# Side-chain substitutions in a nanobody against an Aspergillus A/B barrel protein

The target was a stress-response A/B barrel domain-containing protein from Aspergillus.

Target sequence, possibly a single domain: MTVVRIETWDFKADVPTASIKEMCDRYLALKKELPFILSFTGGLSWEMFEDSRQRVVFVIEFENQDDLNRYIDDPTHVALEMNMGSDAVTEGVRNNQYTNGFWG

Starting nanobody, numbered sequentially like the target: QVQLVESGGGLVQAGGSLRLSCAASGRTSSIRFVGWFRQAQGKEREFVATIYLKGGLTYYTNSVKGRFTISRDDATNTVYLQMNSLKPEDTAIYYCAAKVNRYGGGPFETDGYDYWGQGTQVTVSS

Predicted complex (target, then binder):
Amino acid sequence: MTVVRIETWDFKADVPTASIKEMCDRYLALKKELPFILSFTGGLSWEMFEDSRQRVVFVIEFENQDDLNRYIDDPTHVALEMNMGSDAVTEGVRNNQYTNGFWG
Amino acid sequence: QVQLVESGGGLVQAGGSLRLSCAASGRTSSIRFVGWFRQAQGKEREFVATIYLKGGLTYYTNSVKGRFTISRDDATNTVYLQMNSLKPEDTAIYYCAAKVNRYGGGPFETDGYDYWGQGTQVTVSS
């Protein structure tokens, strides 16, 4: 059964959408660098916020938990994560993981 | 299980320096990040700085960039926060925290960290 990681990123209102797109394009490019990643998609959430934050959601699929952990610990991923975090709102990053077919 | 003990806090005049230490014990090889957070009286705990132990990358909140430096000594399992050019608004209880988990919040988030020290008071007088 495959494993899915969902990352939710809330960026500060004053971050231009073009800058968010550029950071997200670099993040999505990890799929090419880390070929064990089965799928890496993402987009701007349709949610609207009073403080005008912009929410991006990534959905990343792996063959197993070991590959998920390889992605999480990858130095290029960590550097991108830390760079994007500088533009995130306080407590604005959420991660969730699940096994496909758990309900099965 | 990871235990963290902070030390090095105290009273210092504005413009002064302090070095905080965070000594880690237990299953220290599992630690991915060590972060420093602070809590001023009546305020919520806020992120200060973090270091990724498996690559040495560091990050700082904007208000401390250029003044604070996070570093580590792998031989003693100790992480340091060198605080220079201290200001009265830096007054807070400083906590070190260890992030072992891969699956929770990010390294800038309080809920991303699994183990916390008891804190050390830093007071900066004007």

All structures and binding effects described here were inferred by computation, not observed in experiments.

## Step 1: P107F

The predicted effect of P107F, in CDR3, was negative relative to the starting design, which remained the reference. Proline had rested against target Glu81, and phenylalanine reached Met82 as well. However, binder Arg102 and Tyr103 lost their backbone hydrogen bonds to target Arg5 and Gln97, respectively, and Arg102 stopped packing against target Asp73. These losses may have outweighed the added contact.

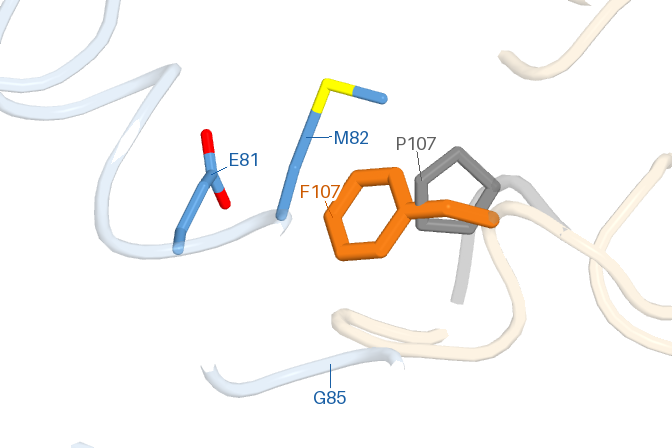
P107F near target Glu81, Met82 and Gly85, with the old binder overlaid on the new pose (old side chain gray, new orange, target residues blue). Throughout, dashed lines are the polar contacts of just the one model drawn; the discussion ignores those that don't recur across predictions.

## Step 2: R102S

R102S, also in CDR3, was computed to be strongly unfavorable. The arginine had lain along helical target residues Asn69, Ile72 and Asp73, forming a salt bridge with the aspartate. With serine, no reliable binding pose emerged, plausibly because this short, neutral side chain could supply neither the packing nor the charge.

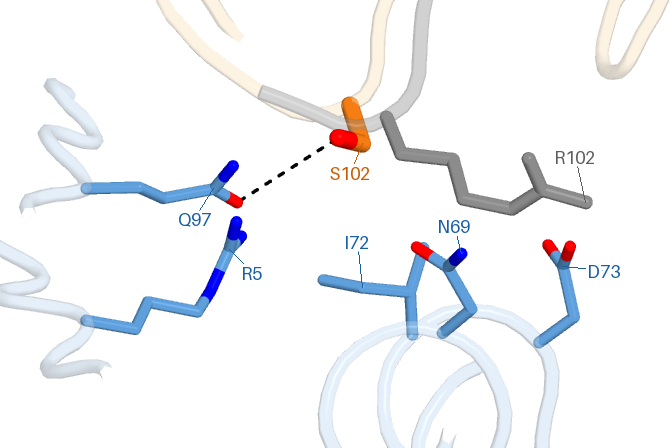
R102S with target Arg5, Asn69, Ile72, Asp73 and Gln97.

## Step 3: F33R and Y103H

Combining F33R in CDR1 with Y103H in CDR3 had a strongly negative predicted effect. Binder Phe33 had covered target Val78 and Met82, while binder Tyr103 had hydrogen-bonded to target Gln65 and Asn69 and packed against Leu68, Ile72 and Gln97. The variant could not be placed confidently. A charge facing a hydrophobic patch and a shorter ring were both possible causes.

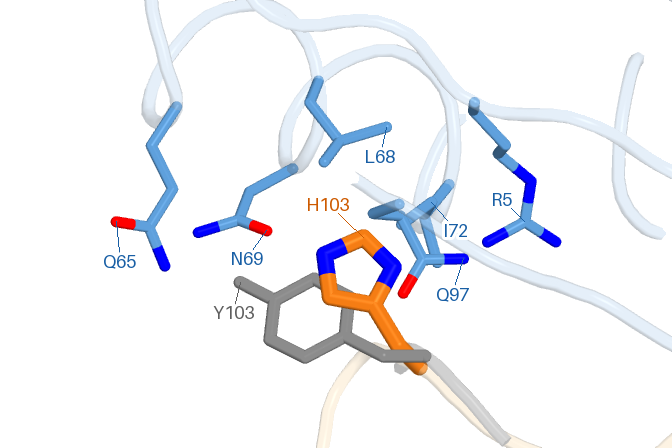
Y103H overlaid on the earlier pose, near target Gln65, Leu68, Asn69 and Ile72.

## Step 4: Y103I

On its own, Y103I was computed to be highly unfavorable, leaving no dependable pose. Isoleucine is hydrophobic, but it lacks tyrosine's reach and hydroxyl group, so it probably could not reproduce the hydrogen bonds to target Gln65 and Asn69.

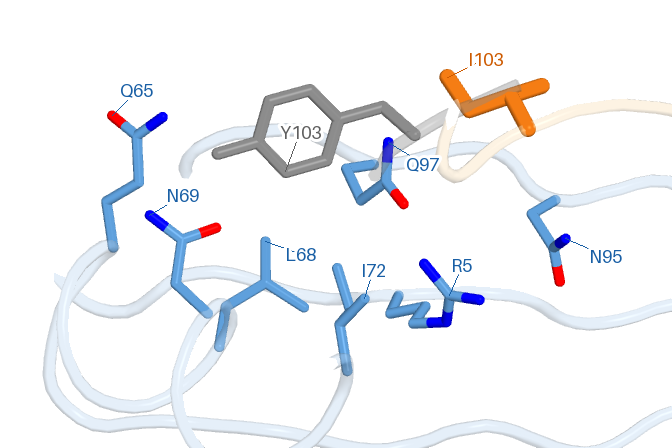
Y103I with target Gln65, Leu68, Asn69, Ile72 and Gln97.

## Step 5: Y103F

For Y103F, the predicted effect was negative. Although only a hydroxyl was removed, the ring gave up tyrosine's contacts and merely grazed target Asn95. Binder Gly104 gained a backbone-to-backbone hydrogen bond with that residue, but binder Arg102 lost its packing on target Asp73. The hydroxyl seemed to help seat the ring.

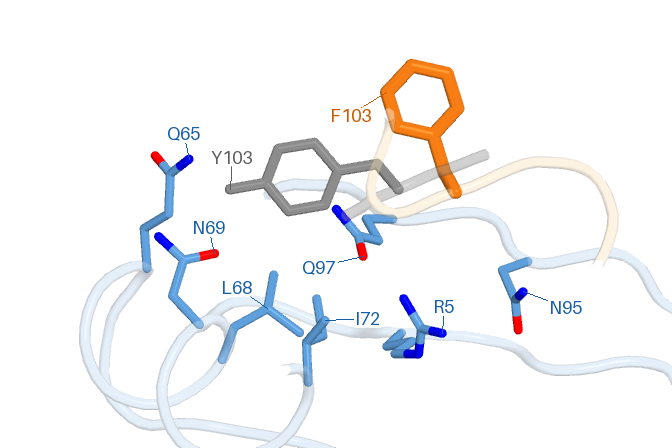
Y103F with target Gln65, Leu68, Asn69, Ile72 and Asn95.

## Step 6: Y103D

Y103D was computed to be unfavorable. Short and charged, aspartate made only marginal contact with target Asn95 and Gln97. Binder Gly104 and Arg102 changed as in step 5, and binder Tyr52 gained a hydrogen bond to target Asp73. The contacts did not explain why aspartate fared less badly than isoleucine.

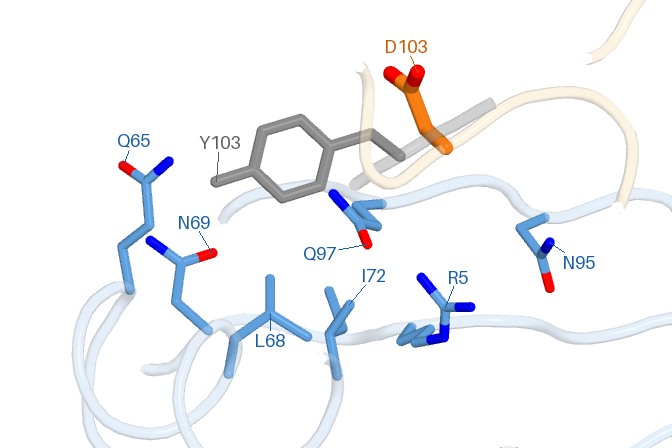
Y103D with target Gln65, Asn69, Asn95 and Gln97.

## Step 7: F33Y and G106P

The predicted effect of F33Y together with G106P in CDR3 was positive, and this variant became the reference. Binder Tyr33 preserved the packing on target Val78 and Met82, while binder Pro106 settled against target Val93, which glycine had only brushed. Binder Phe108 gained contact with target Trp9 and Val93, and binder Glu109 was no longer close to the like-charged target Glu91. Proline may have stiffened the loop in a useful shape, although neither substitution was tested alone.

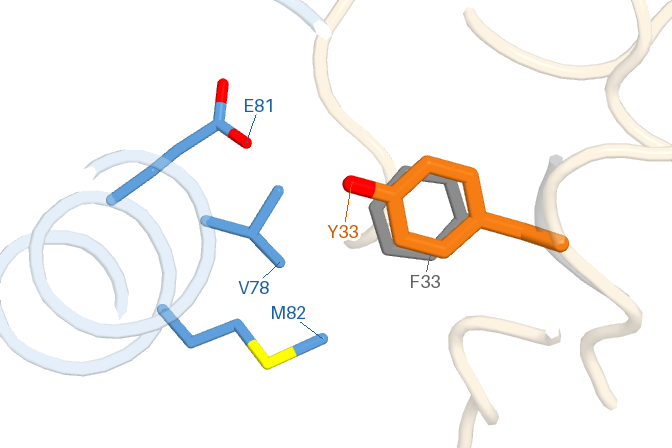
F33Y with target Val78, Glu81 and Met82.

## Step 8: Y59D, R102I and F108Y

Together, Y59D in CDR2 and R102I and F108Y in CDR3 were computed to be strongly unfavorable. No credible pose remained. Binder Tyr59 had packed on target Met82 and Ser86, and binder Phe108 against a patch including target Trp9 and Val93. Losing the arginine salt bridge to target Asp73 might have sufficed, given step 2, but added polarity at the other sites could have contributed.

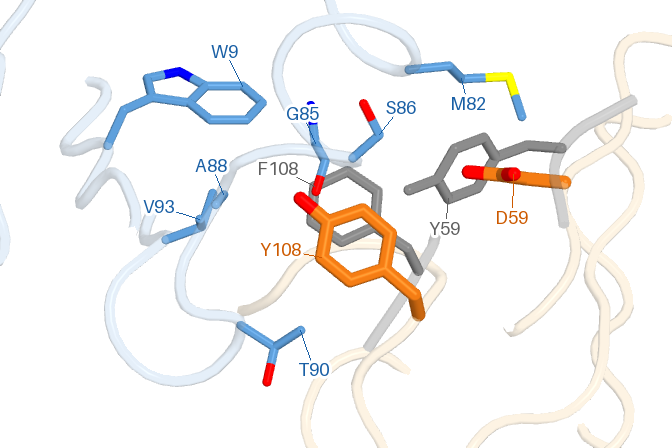
F108Y and Y59D with target Trp9, Met82, Gly85, Ser86, Thr90 and Val93.

## Step 9: P107F

Introduced into the reference carrying Tyr33 and Pro106, P107F had a positive predicted effect and was retained. As before, the ring extended the contact from target Glu81 to Met82. This time binder Tyr59 gained a hydrogen bond to the backbone of target Gly85, and binder Glu109 bonded to target Thr90 and the Glu91 backbone. Binder Tyr33 lost contact with target Val78, and binder Gly104 its bond to target Asn95. The reversal from step 1 showed a dependence on background, perhaps because the neighboring proline now supplied the rigidity being removed.

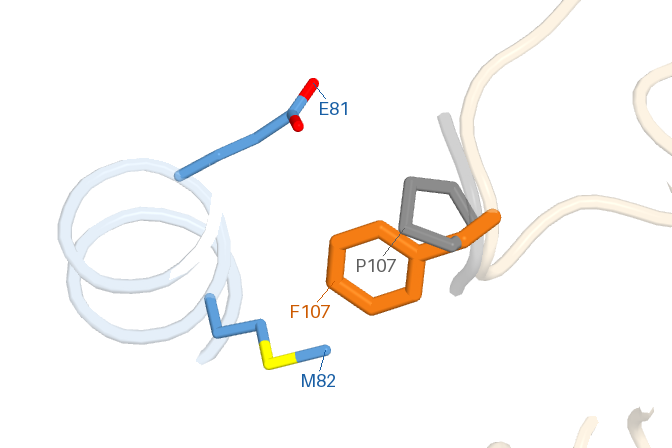
P107F with target Glu81 and Met82.

## Step 10: L57T

The CDR2 substitution L57T was computed to be unfavorable. Leucine had spanned target Val78, Ala79 and Met82, whereas threonine reached only Met82. Binder Tyr33 gained packing on that methionine, but the nonpolar helix face appeared to prefer the larger, more hydrophobic leucine.

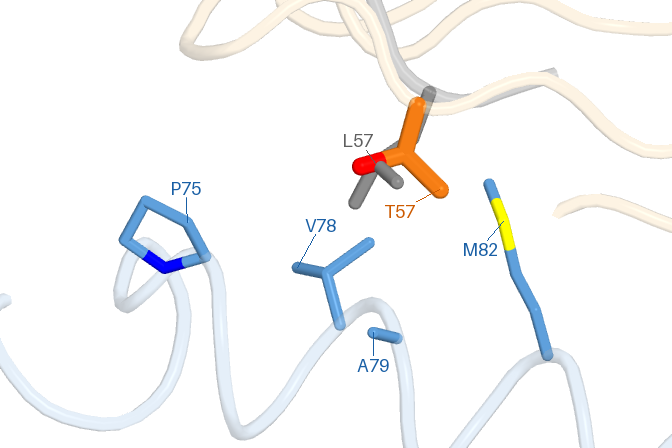
L57T with target Pro75, Val78, Ala79 and Met82.

## Step 11: T58V and Y103F

Pairing T58V in CDR2 with Y103F gave a negative predicted effect. Binder position 58 scarcely met target Met82 with either side chain. Binder Phe103 stayed against target Leu68, Ile72 and Gln97 this time, but could not hydrogen-bond to Gln65 or Asn69. That loss was the likelier cause, and a new salt bridge between binder Lys54 and target Asp73 apparently did not offset it.

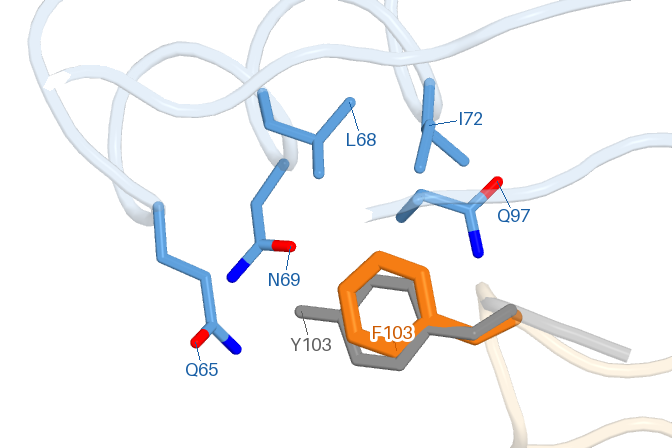
Y103F with target Gln65, Leu68, Asn69, Ile72 and Gln97.

## Step 12: T58I

T58I was computed to be roughly neutral, and the reference was unchanged. Like threonine, isoleucine only skimmed target Met82, so its hydrophobicity probably had little to act on. Binder Leu57 gained packing on target Pro75, while binder Tyr59 lost its hydrogen bond to target Gly85.

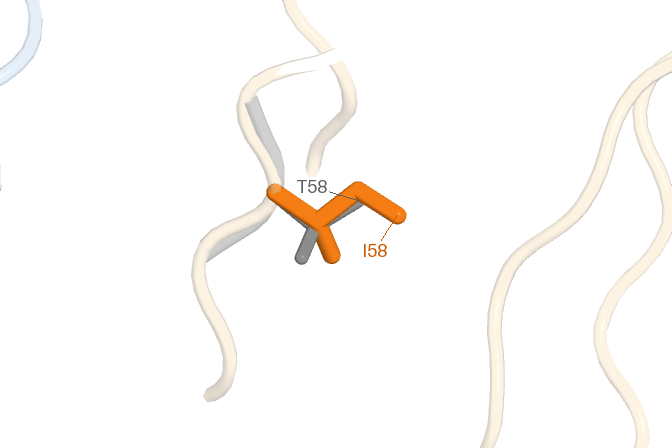
T58I, with no target residue near enough to be drawn.

## Step 13: T50F and F108L

The predicted effect of T50F in CDR2 with F108L was strongly negative, and the pose became uncertain. Binder Thr50 had hardly contacted target Met82, while binder Phe108 had packed on target Trp9, Thr90 and Val93. A ring at position 50 may have crowded the interface, or leucine may have underfilled the site at 108.

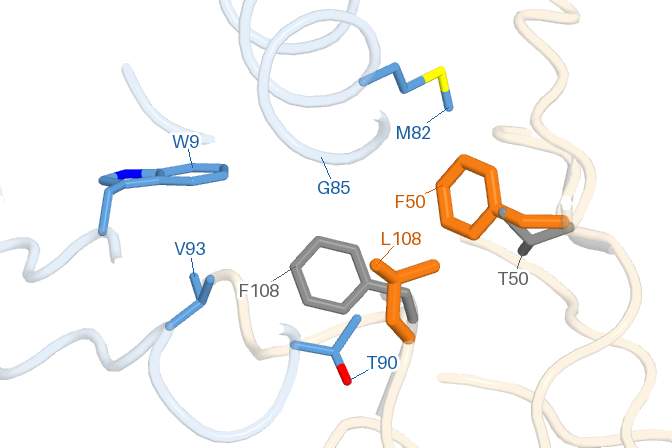
F108L and T50F overlaid on the earlier pose, near target Trp9, Met82, Thr90 and Val93.

## Step 14: T50I and Y59W

T50I with Y59W was computed to be highly unfavorable. Binder Ile50 now packed on target Met82, and binder Trp59 on target Met82, Asn83 and Ser86, but tyrosine's hydrogen bonds to the target backbone at Gly85 and Ser86 disappeared. Binder Phe108 also left target Trp9, and binder Pro106 left target Val93. The added bulk may have displaced CDR3.

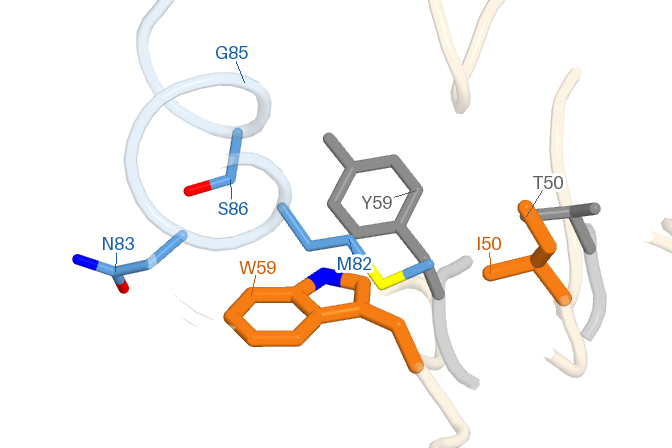
Y59W and T50I with target Met82, Asn83, Gly85 and Ser86.

## Step 15: K54I, P106G and E109L

K54I in CDR2, combined with P106G and E109L, had a strongly negative predicted effect. Binder Ile54 made no stable contact where lysine had grazed target Asp73, and binder Gly106 gave up the packing on target Val93. Binder Leu109 lay against target Thr90 and Val93 without glutamate's hydrogen bonds. The pose shifted, and binder Arg32 and Tyr52 lost their hold on target Asp73. Greater loop flexibility and the lost hydrogen bonds could both have contributed.

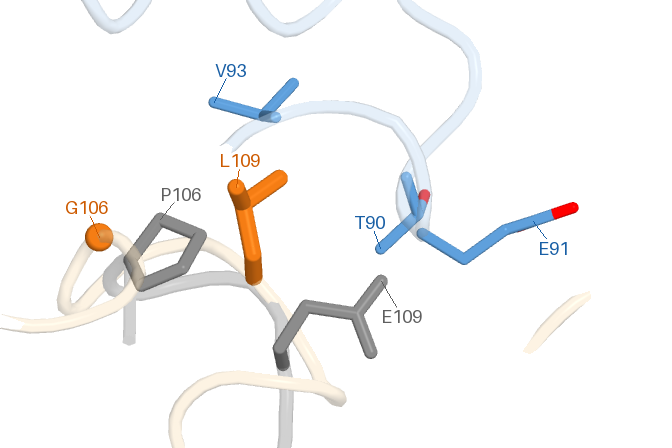
E109L and P106G with target Thr90, Glu91 and Val93.

## Step 16: G55A, T58I and E109Q

The combination of G55A in CDR2, T58I and E109Q was computed to be favorable and became the reference. Binder Ala55 packed on target Pro75, where glycine had made no steady contact. Binder Gln109 hydrogen-bonded to the backbone of target Thr90 and Val93; its amide can donate hydrogen bonds and carries no charge to repel target Glu91. Binder Tyr33 also regained target Val78. Since T58I alone had been neutral, the other substitutions were the likelier contributors, but they were not separated.

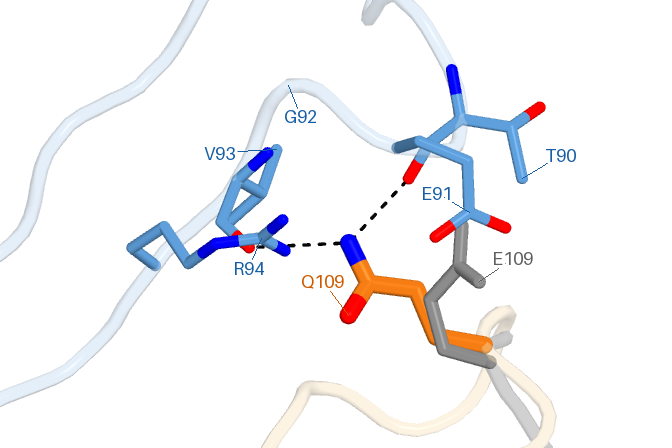
E109Q with target Thr90, Glu91, Gly92, Val93 and Arg94.

## Step 17: L57G, I58R and Y103F

For L57G, I58R and Y103F together, the predicted effect was strongly negative. Binder Gly57 lost leucine's packing on target Pro75, Val78, Ala79 and Met82, and binder Arg58 found no stable partner. Binder Phe103 again packed without hydrogen-bonding to target Gln65 and Asn69, and binder Tyr52 detached from target Asp73. The result was consistent with the earlier losses at positions 57 and 103 being compounded.

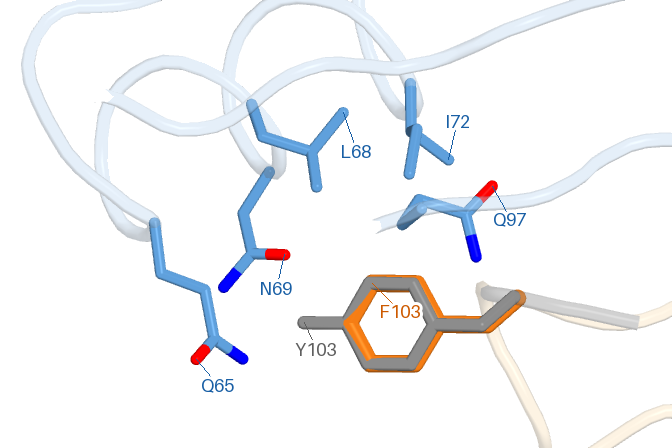
Y103F with target Gln65, Leu68, Asn69, Ile72 and Gln97.

## Step 18: Y33K, I58F and Y103W

A variant carrying Y33K, I58F and Y103W was computed to be strongly unfavorable. It had no trustworthy pose from which to assign a cause. Lysine introduced a charge where binder Tyr33 had met target Val78, and tryptophan brought extra bulk without a hydroxyl for target Gln65 and Asn69. Binder position 58 had been peripheral.

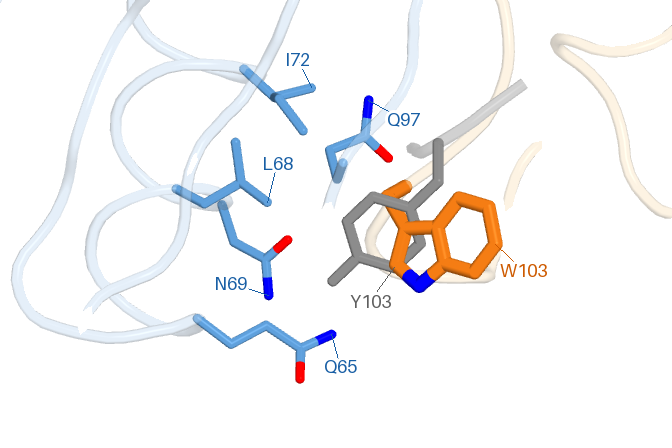
Y103W with target Gln65, Leu68, Asn69, Ile72 and Gln97.

## Step 19: R32Y and F107R

The predicted effect of R32Y in CDR1 with F107R was strongly negative. Binder Arg32 had formed a salt bridge with target Asp73, whereas tyrosine made no lasting contact. Binder Arg107 paired with target Glu81 and reached Ile72, but lacked phenylalanine's packing on Met82. The pose moved, separating binder Tyr52 from target Asp73 and binder Tyr33 from target Val78. The new salt bridge apparently could not replace the original arrangement.

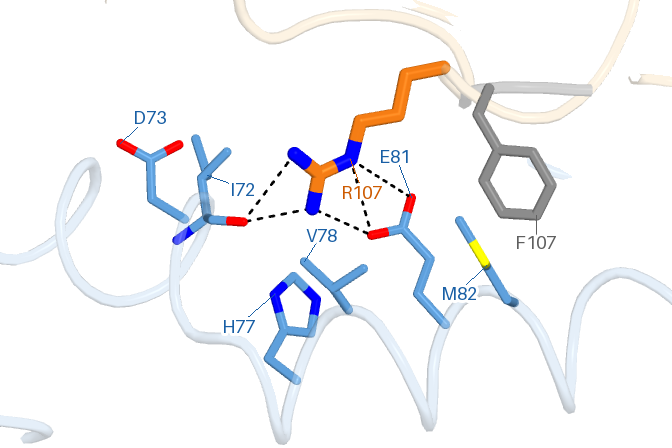
F107R with target Ile72, Asp73, Val78, Glu81 and Met82.

## The resulting design and the target's preferences

The best design was the reference from step 16, carrying F33Y, G55A, T58I, G106P, P107F and E109Q. It was computed to be far more favorable than the start, with a confidently modelled interface.

Final sequence: QVQLVESGGGLVQAGGSLRLSCAASGRTSSIRYVGWFRQAQGKEREFVATIYLKAGLIYYTNSVKGRFTISRDDATNTVYLQMNSLKPEDTAIYYCAAKVNRYGGPFFQTDGYDYWGQGTQVTVSS

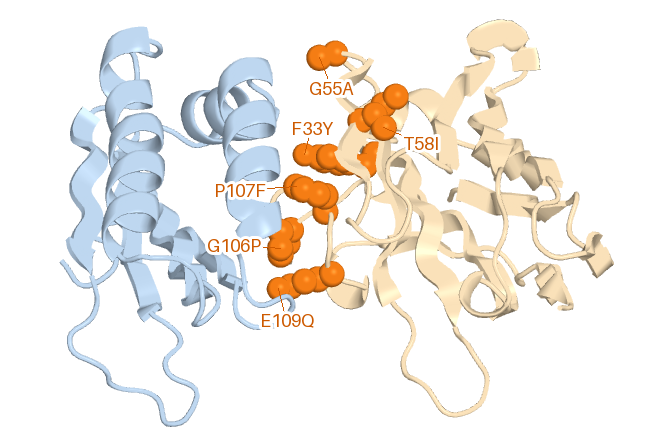
The whole final complex, with the target pale blue, the binder pale orange and side chains differing from the start as orange spheres.

Around target Asp73, the predictions favored positive charge from binder Arg102 and Arg32, supported by binder Tyr52; only Arg102 was tested alone. At binder position 103 they favored tyrosine over every alternative tried, probably because it combined packing on target Leu68 and Ile72 with hydrogen bonds to Gln65 and Asn69.

On the target helix from Pro75 to Met82, the predictions favored nonpolar and aromatic cover from binder Tyr33, Ala55, Leu57 and Phe107, the last only once Tyr33 and Pro106 were present. Binder Tyr59 added packing and a hydrogen bond to the backbone of target Ser86. Near target Trp9, Thr90 and Val93, the preferred design offered Pro106, Phe108 and a neutral hydrogen-bonding Gln109. Binder position 58 tolerated either threonine or isoleucine.

The predictions argued against replacing binder Arg102 or Tyr103 and against shortening Leu57. Less conclusively, because these substitutions came in combinations, they disfavored charge at binder positions 33, 59 and 107, added bulk at 50 and 59, and replacement of Arg32 or Phe108. Overall, they favored adding contacts that left the polar anchors on target Gln65, Asn69 and Asp73 in place.